The problem at this site is one of mixed chemistry. The surface is helical and rich in acidic side chains, which invite positive charge, yet a small greasy patch sits among them, and that wants to be covered by something equally greasy. A binder has to satisfy both at once, and its charged groups have to earn back the water they give up.

The target is a carrier domain-containing protein from Hyphomicrobiales, and the binder is a nanobody. Structures and binding effects alike are model predictions here, so experiments could show something different.

Target sequence: MTDENLFEKVVDIINGEFPENDTEISRETIAEDVIGWDSMAHVSLIAMIEEAFDVRFSGAEIVNFENVGGLFEVLKEKLSKR

Starting binder sequence: QVQLQESGGGLVQAGGSLRLSCAASGHTISDLYMGWFRQAPGKEREFVGAIRAKRGRTSYADSVKDRFTISRDNAKNTVYLEMNNLKPEDTAVYYCAASSSPRGVLFLEKYYDYWGQGTQVTVSS

Binder residues are counted straight along the chain, not by an antibody numbering scheme. In the starting model, CDR2 supplies much of the charge: R52 forms a salt bridge with the target's D12, and K54 with its E20. CDR3 brings R103 to the target's E17 and K110 to its E51, while V105 and F107 cover the greasy patch around I13, A52 and F53. This is our first baseline.

The first candidate carries R103→S + F107→V, both in CDR3. It is far inferior by the score, so the baseline stands. Before the edits, R103 pairs with the target's E17 and also hydrogen-bonds to S44, while F107 packs against K9, A52 and F53. Afterwards the model finds no pose it trusts. Valine is smaller than phenylalanine and may cover the patch less well, but the two edits can't be separated here.

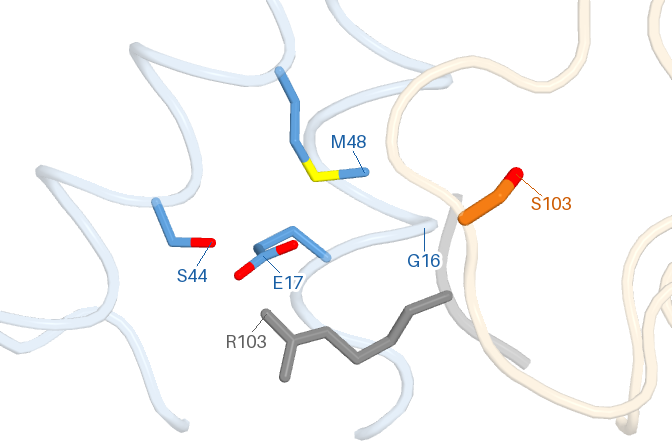
R103→S, with the old side chain in gray, the new one in orange and target residues G16, E17, S44 and M48 in blue, the variant laid onto the earlier design's pose. Here and below, any dashes link polar atoms that lie close in one sampled model; a bond that most other predictions lack is treated as absent in the text.

Next, R55→H + V105→Y, one edit in CDR2 and one in CDR3. Predicted affinity decreases sharply, and the baseline is kept. R55 had hydrogen-bonded to the backbone of the target's N21, and V105 had packed on I13 and A52; neither contact can be read reliably in the new model. Tyrosine is much bulkier than valine and may not fit, though the histidine could share the blame.

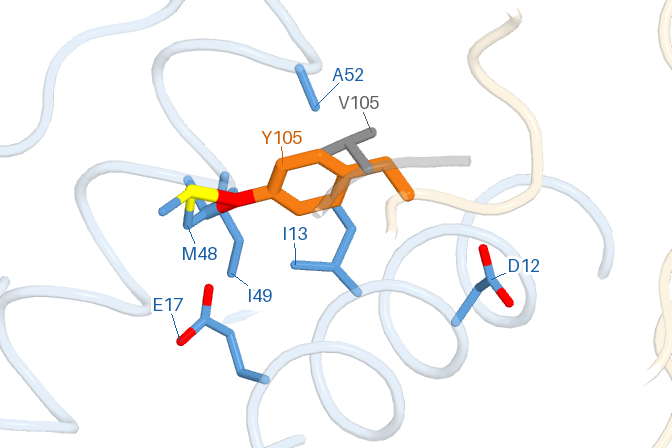
V105→Y, near target residues D12, I13, E17, M48, I49 and A52.

Now Y33→S + R57→K, in CDR1 and CDR2. Predicted affinity is essentially unchanged, and the baseline is retained. Position 33 has no steady contact with the target either way. K57 keeps the packing on N15 and adds hydrogen bonds to N15 and to the backbone of N21, but elsewhere K54 loses its salt bridge with E20, and L106 and Y111 lose packing. The gains and losses may simply offset each other.

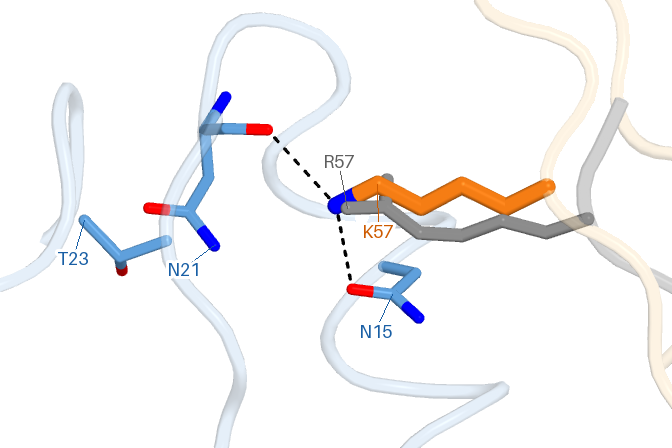
R57→K, near target residues N15, N21 and T23.

The next edit is S59→N, in CDR2. It is computed to be favorable, and N59 joins the baseline. Serine had no steady contact here, whereas N59 hydrogen-bonds to the backbone of the target's E8 and to K9. Asparagine's longer, amide-bearing side chain probably lets it reach polar groups that serine can't.

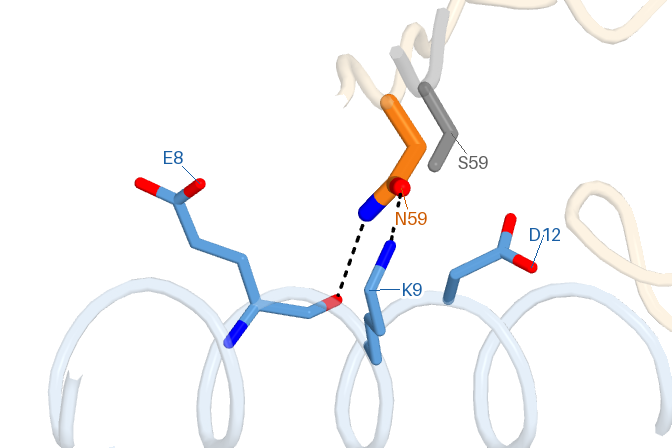
S59→N, near target residues E8, K9 and D12.

Back in CDR3, we take R103→F alone. This candidate is far inferior by the score, and the baseline holds. The arginine's salt bridge with E17 and hydrogen bond to S44 give way to a model with no dependable placement. Phenylalanine can offer the acidic E17 neither a charge nor a hydrogen bond, which is a likely reason.

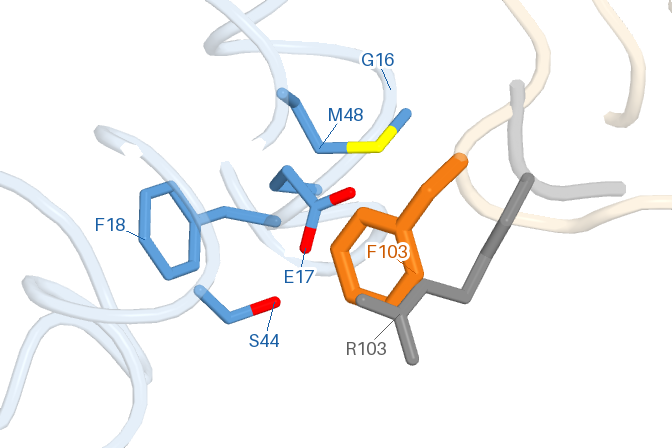
R103→F, near target residues G16, E17, F18, S44 and M48, the variant laid onto the earlier design's pose.

R57→H returns us to CDR2. By the score it is superior, so H57 is carried forward. The arginine had packed on the target's N15 and hydrogen-bonded to the backbone of N21. Histidine gives up the N21 contact but both packs on and hydrogen-bonds to N15, and nearby R52 now packs on N15 too. F107 loses its packing on F53. A compact ring that can also hydrogen-bond may suit this polar spot.

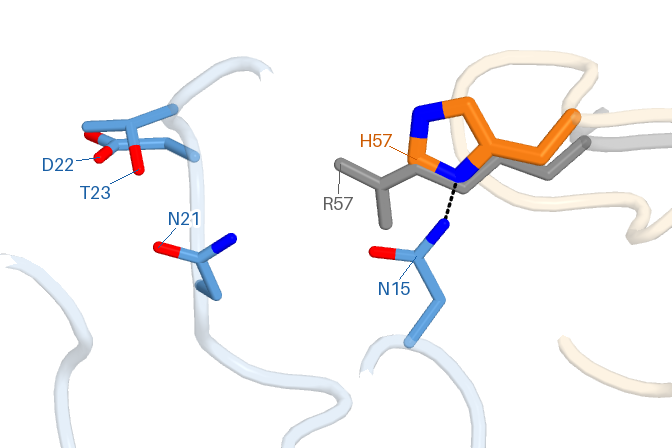
R57→H, near target residues N15, N21, D22 and T23.

Then G104→H, in CDR3. Predicted affinity drops steeply, and the baseline stays put. Glycine only grazes the target's G16 and M48, and with histidine the model loses confidence in the pose. Glycine has no side chain at all, so there may be no room for a ring.

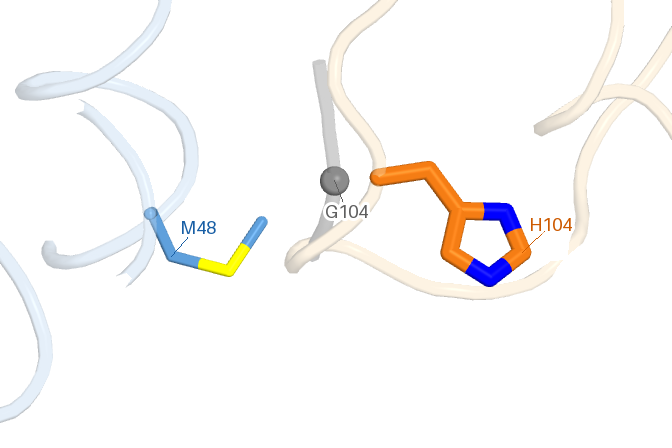
G104→H, near target residue M48.

At position 59 again, the edit is N59→T. It is computed to be strongly unfavorable, and N59 remains. Both of asparagine's hydrogen bonds, to the E8 backbone and to K9, disappear, leaving threonine with a glancing touch on E8 and D12. Several CDR3 contacts are gained, yet they don't make up the difference. Threonine is polar but lacks the amide, which may be what counts.

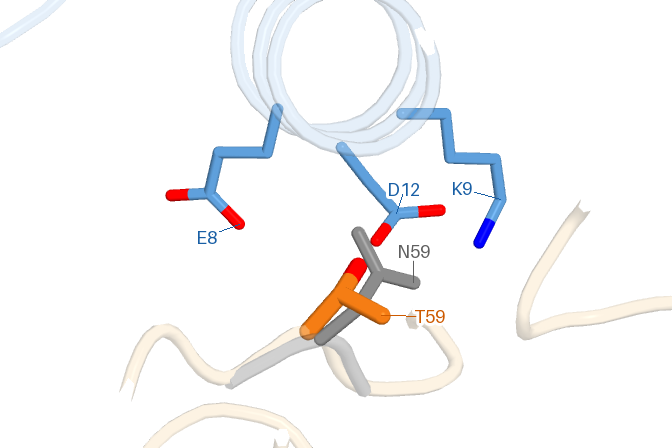
N59→T, near target residues E8, K9 and D12.

The following candidate pairs Y33→H + N59→S. It scores far below the baseline, which is unchanged. Position 33 still makes no steady contact. S59 packs on D12 but loses the hydrogen bonds to E8 and K9, and L106 lets go of D12. The missing amide at 59 is the likelier cause, although Y33→H can't be cleared.

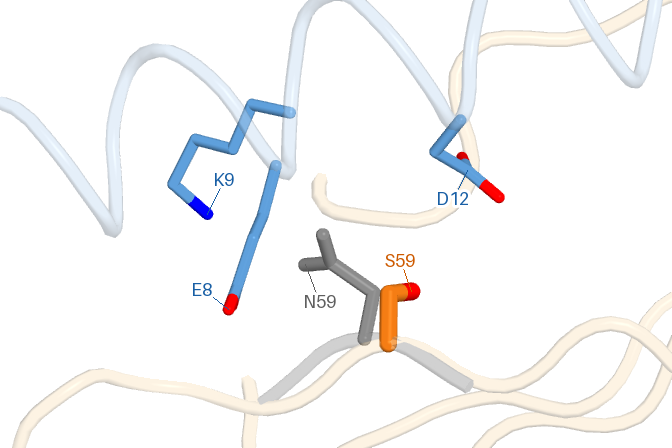
N59→S, near target residues E8, K9 and D12.

R52→K, in CDR2, swaps one positive charge for another. Predicted affinity falls a long way, so R52 is kept. The arginine forms a salt bridge with the target's D12, hydrogen-bonds to D12's backbone and packs on N15; with lysine, no reliable pose emerges. Lysine's single amine may not serve so many contacts at once as arginine's broader group does.

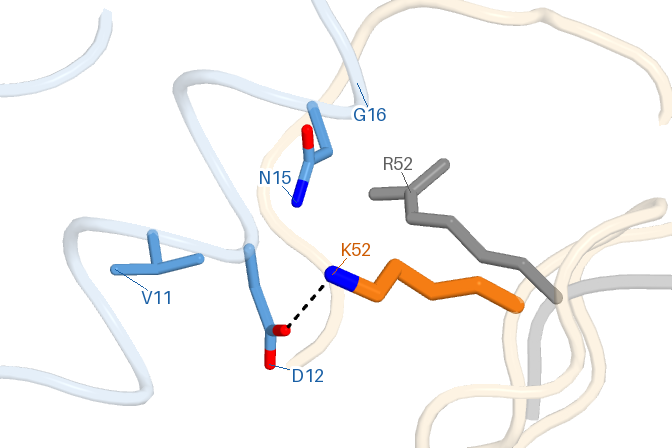
R52→K, near target residues V11, D12, N15 and G16.

In CDR3 we combine G104→S + K110→G. The pair is computed to be far less favorable, and neither edit is adopted. S104 only brushes M48, while G110 loses the salt bridge with the target's E51. L106 also loses its contacts with D12, despite new contacts from R52, N59 and Y60. Removing a positive charge opposite E51 is a plausible cost, but the serine may contribute.

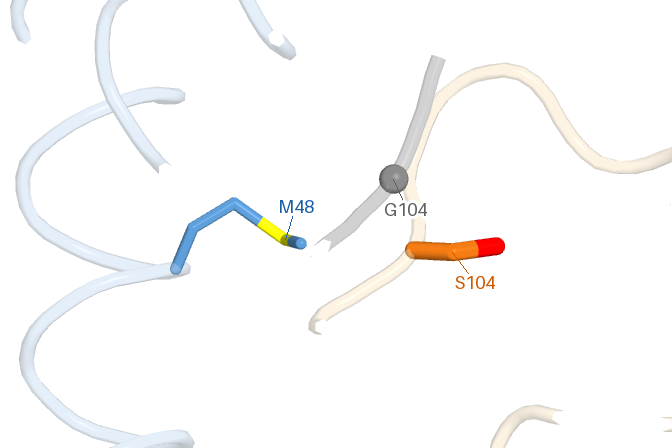
G104→S, near target residue M48.

P102→K places a new positive charge in CDR3. The result is far inferior by the score, and P102 stays. Proline lightly touches G16; lysine lightly touches G16, P19 and the acidic E20. R55 loses its hydrogen bond to the backbone of N21, but the contacts don't really explain so large a drop.

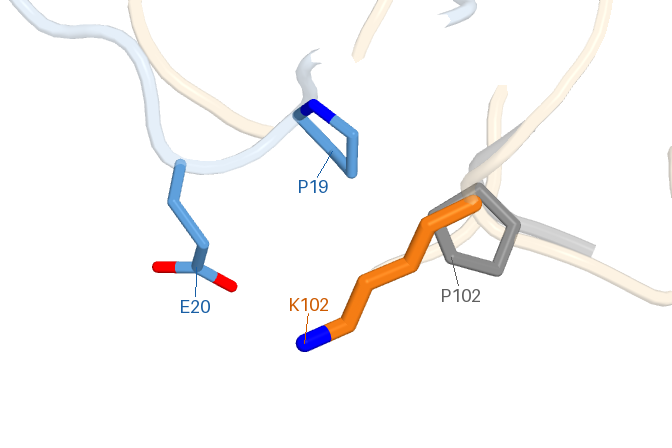
P102→K, near target residues P19 and E20.

Now F107→H + Y111→R, also in CDR3. Predicted affinity decreases greatly, and the baseline is left alone. F107 had packed on K9, I13 and A52, with Y111 lightly touching M48 and E51; the new arrangement can't be trusted. Histidine is more polar than phenylalanine and may suit the greasy patch less, though Y111→R changes at the same time.

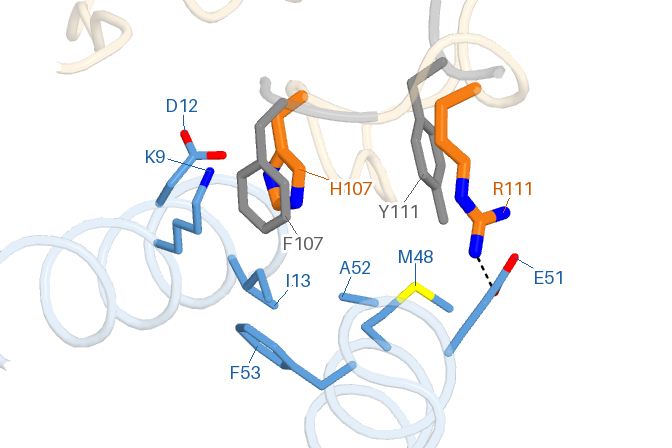
F107→H + Y111→R, near target residues K9, D12, I13, M48, E51, A52 and F53.

V105→Y comes back, this time by itself. It is computed to be highly unfavorable, so V105 remains. The valine packs on the target's I13, and with tyrosine the model reaches no convincing pose. Here the edit is isolated, and the extra bulk is again a reasonable suspect.

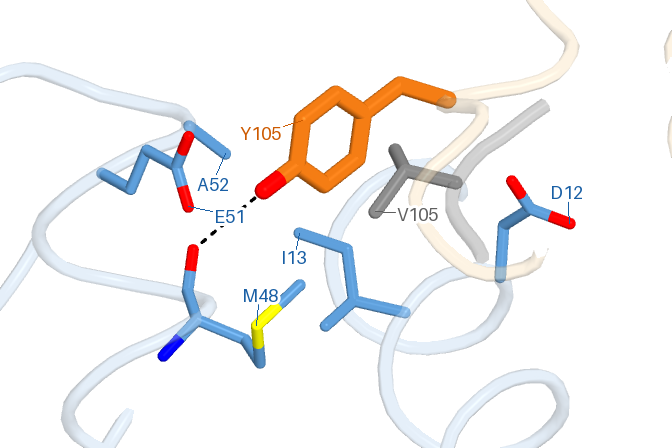
V105→Y, near target residues D12, I13, M48, E51 and A52.

Next door we test K110→R + Y111→N. This candidate is much inferior by the score, and both original residues stay. K110 had its salt bridge with E51, and Y111 lightly touched M48 and E51; afterwards the predicted pose is unreliable. Arginine keeps the positive charge, while asparagine removes an aromatic ring, so the second edit may matter more, but the contacts can't settle it.

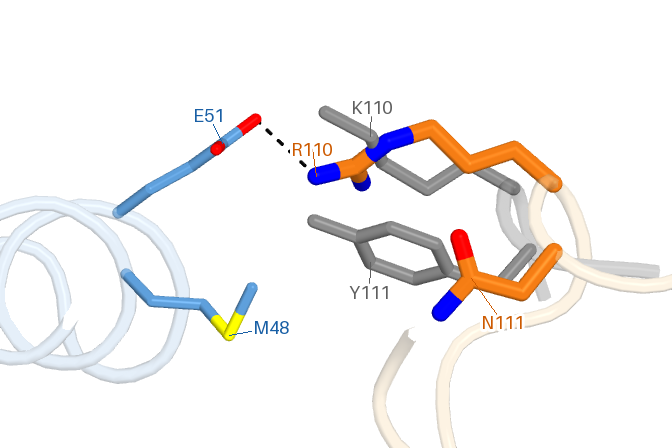
K110→R + Y111→N, near target residues M48 and E51.

R103→S + L106→V is another CDR3 pair. Predicted affinity increases, and both edits enter the baseline. S103 replaces the salt bridge with E17 by a hydrogen bond to it, and V106 still packs on D12, though the backbone hydrogen bond from position 106 is lost. R52 shifts its packing from N15 to G16, N59 gains packing on D12, and the backbone of Y60 hydrogen-bonds to N5. Serine's polarity may be enough to satisfy E17, but the gain belongs to the pair.

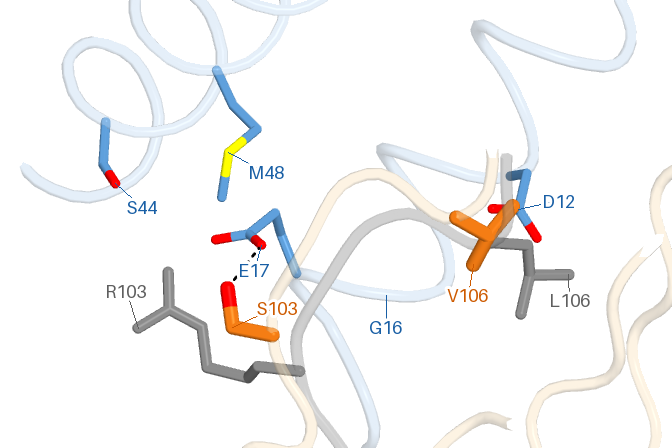
R103→S + L106→V, near target residues D12, G16, E17, S44 and M48.

With F107→L, one greasy side chain replaces another. The candidate is far inferior by the score, and F107 is retained. Phenylalanine packs on K9 and F53; the leucine model offers no firm pose. Leucine lacks the aromatic ring, which may be what this patch favors.

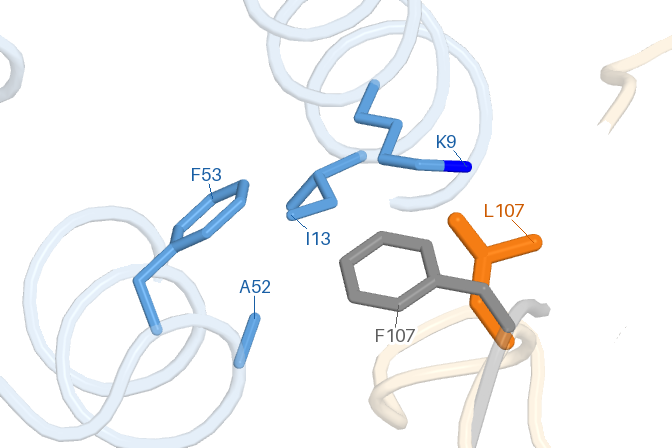
F107→L, near target residues K9, I13, A52 and F53, the variant laid onto the earlier design's pose.

In CDR2, the edits are R52→K + R55→Q. Predicted affinity decreases severely, and both arginines stay. R52 had held D12 by a salt bridge, and R55 had hydrogen-bonded to the backbone of P19 and N21; the new model is too uncertain to read. R52→K was already unfavorable alone, so the loss may need nothing from glutamine, whose own effect stays hidden.

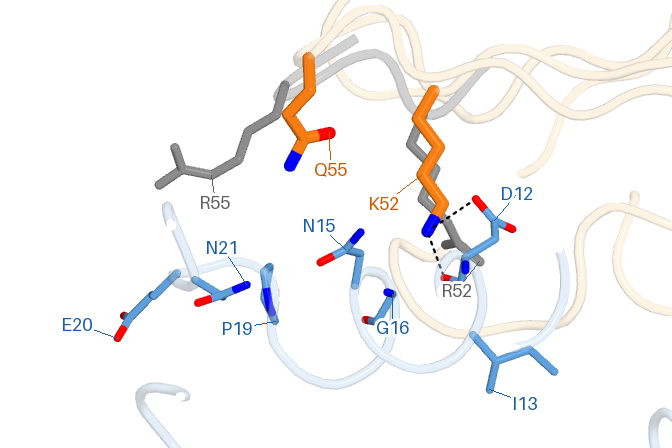
R52→K + R55→Q, near target residues D12, I13, N15, G16, P19, E20 and N21.

Last comes S103→T + K110→L, in CDR3. It is computed to be far worse than the baseline, which therefore stands. T103 only skims G16 and E17, without serine's hydrogen bond, and L110 grazes E51 without lysine's salt bridge. R55 also loses its contact with the P19 backbone. Leucine can't answer E51's charge, a likely part of the cost, though threonine may add to it.

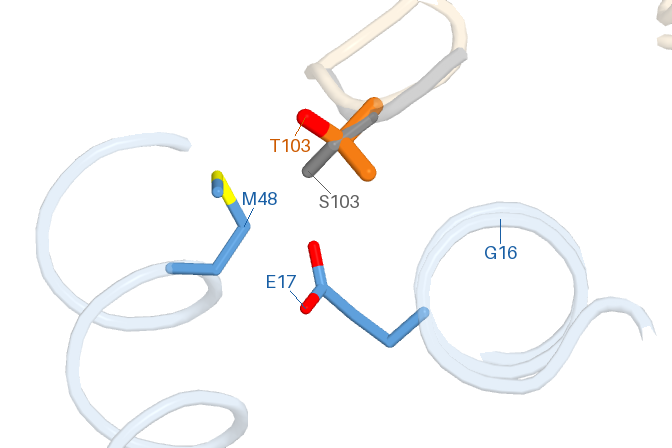
S103→T, near target residues G16, E17 and M48.

The best design overall is therefore the start plus S59→N, R57→H, R103→S and L106→V, and its predicted affinity is far higher than the start's.

Final binder sequence: QVQLQESGGGLVQAGGSLRLSCAASGHTISDLYMGWFRQAPGKEREFVGAIRAKRGHTNYADSVKDRFTISRDNAKNTVYLEMNNLKPEDTAVYYCAASSSPSGVVFLEKYYDYWGQGTQVTVSS

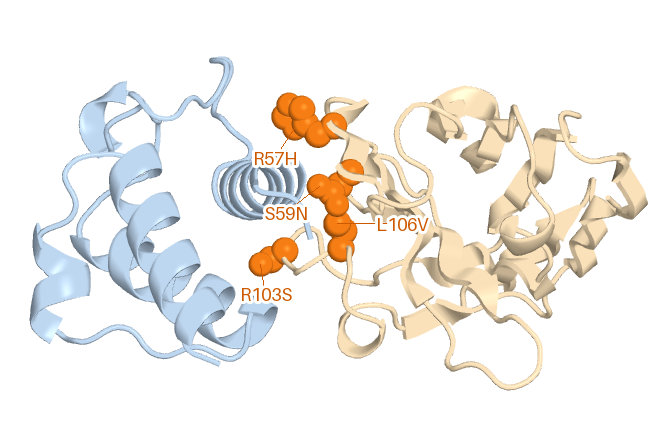
The whole final complex, with the target in pale blue, the binder in pale orange and the side chains that differ from the start as orange spheres.

So what does this target want from a binder? The predictions favor arginine at 52, facing D12, and lysine's charge alone doesn't replace it. At 59 they favor asparagine, whose amide reaches E8 and K9; serine and threonine fall short. At 57, histidine against N15 is preferred to arginine.

In CDR3, the greasy patch favors phenylalanine at 107 and a compact valine at 105, where tyrosine fails even alone. Position 103 seems to want a small polar partner for E17: serine works alongside valine at 106, while phenylalanine does not. A lysine at 110 suits E51, and losing its charge coincides with large predicted losses, though always with a second edit present. Keeping Y111 looks prudent for the same qualified reason.

Avoid bulk at G104, where histidine alone is costly, and leave P102 in place, even though its contacts don't say why. K54, D62 and K65 also make polar contacts in the final model, to E20, to T2 and N5, and to E4 and E8, but they were never varied, so their importance is only inferred. The broad lesson is to match each acidic site with the right polar group, not just any positive charge, and to keep the greasy center well filled without overcrowding it.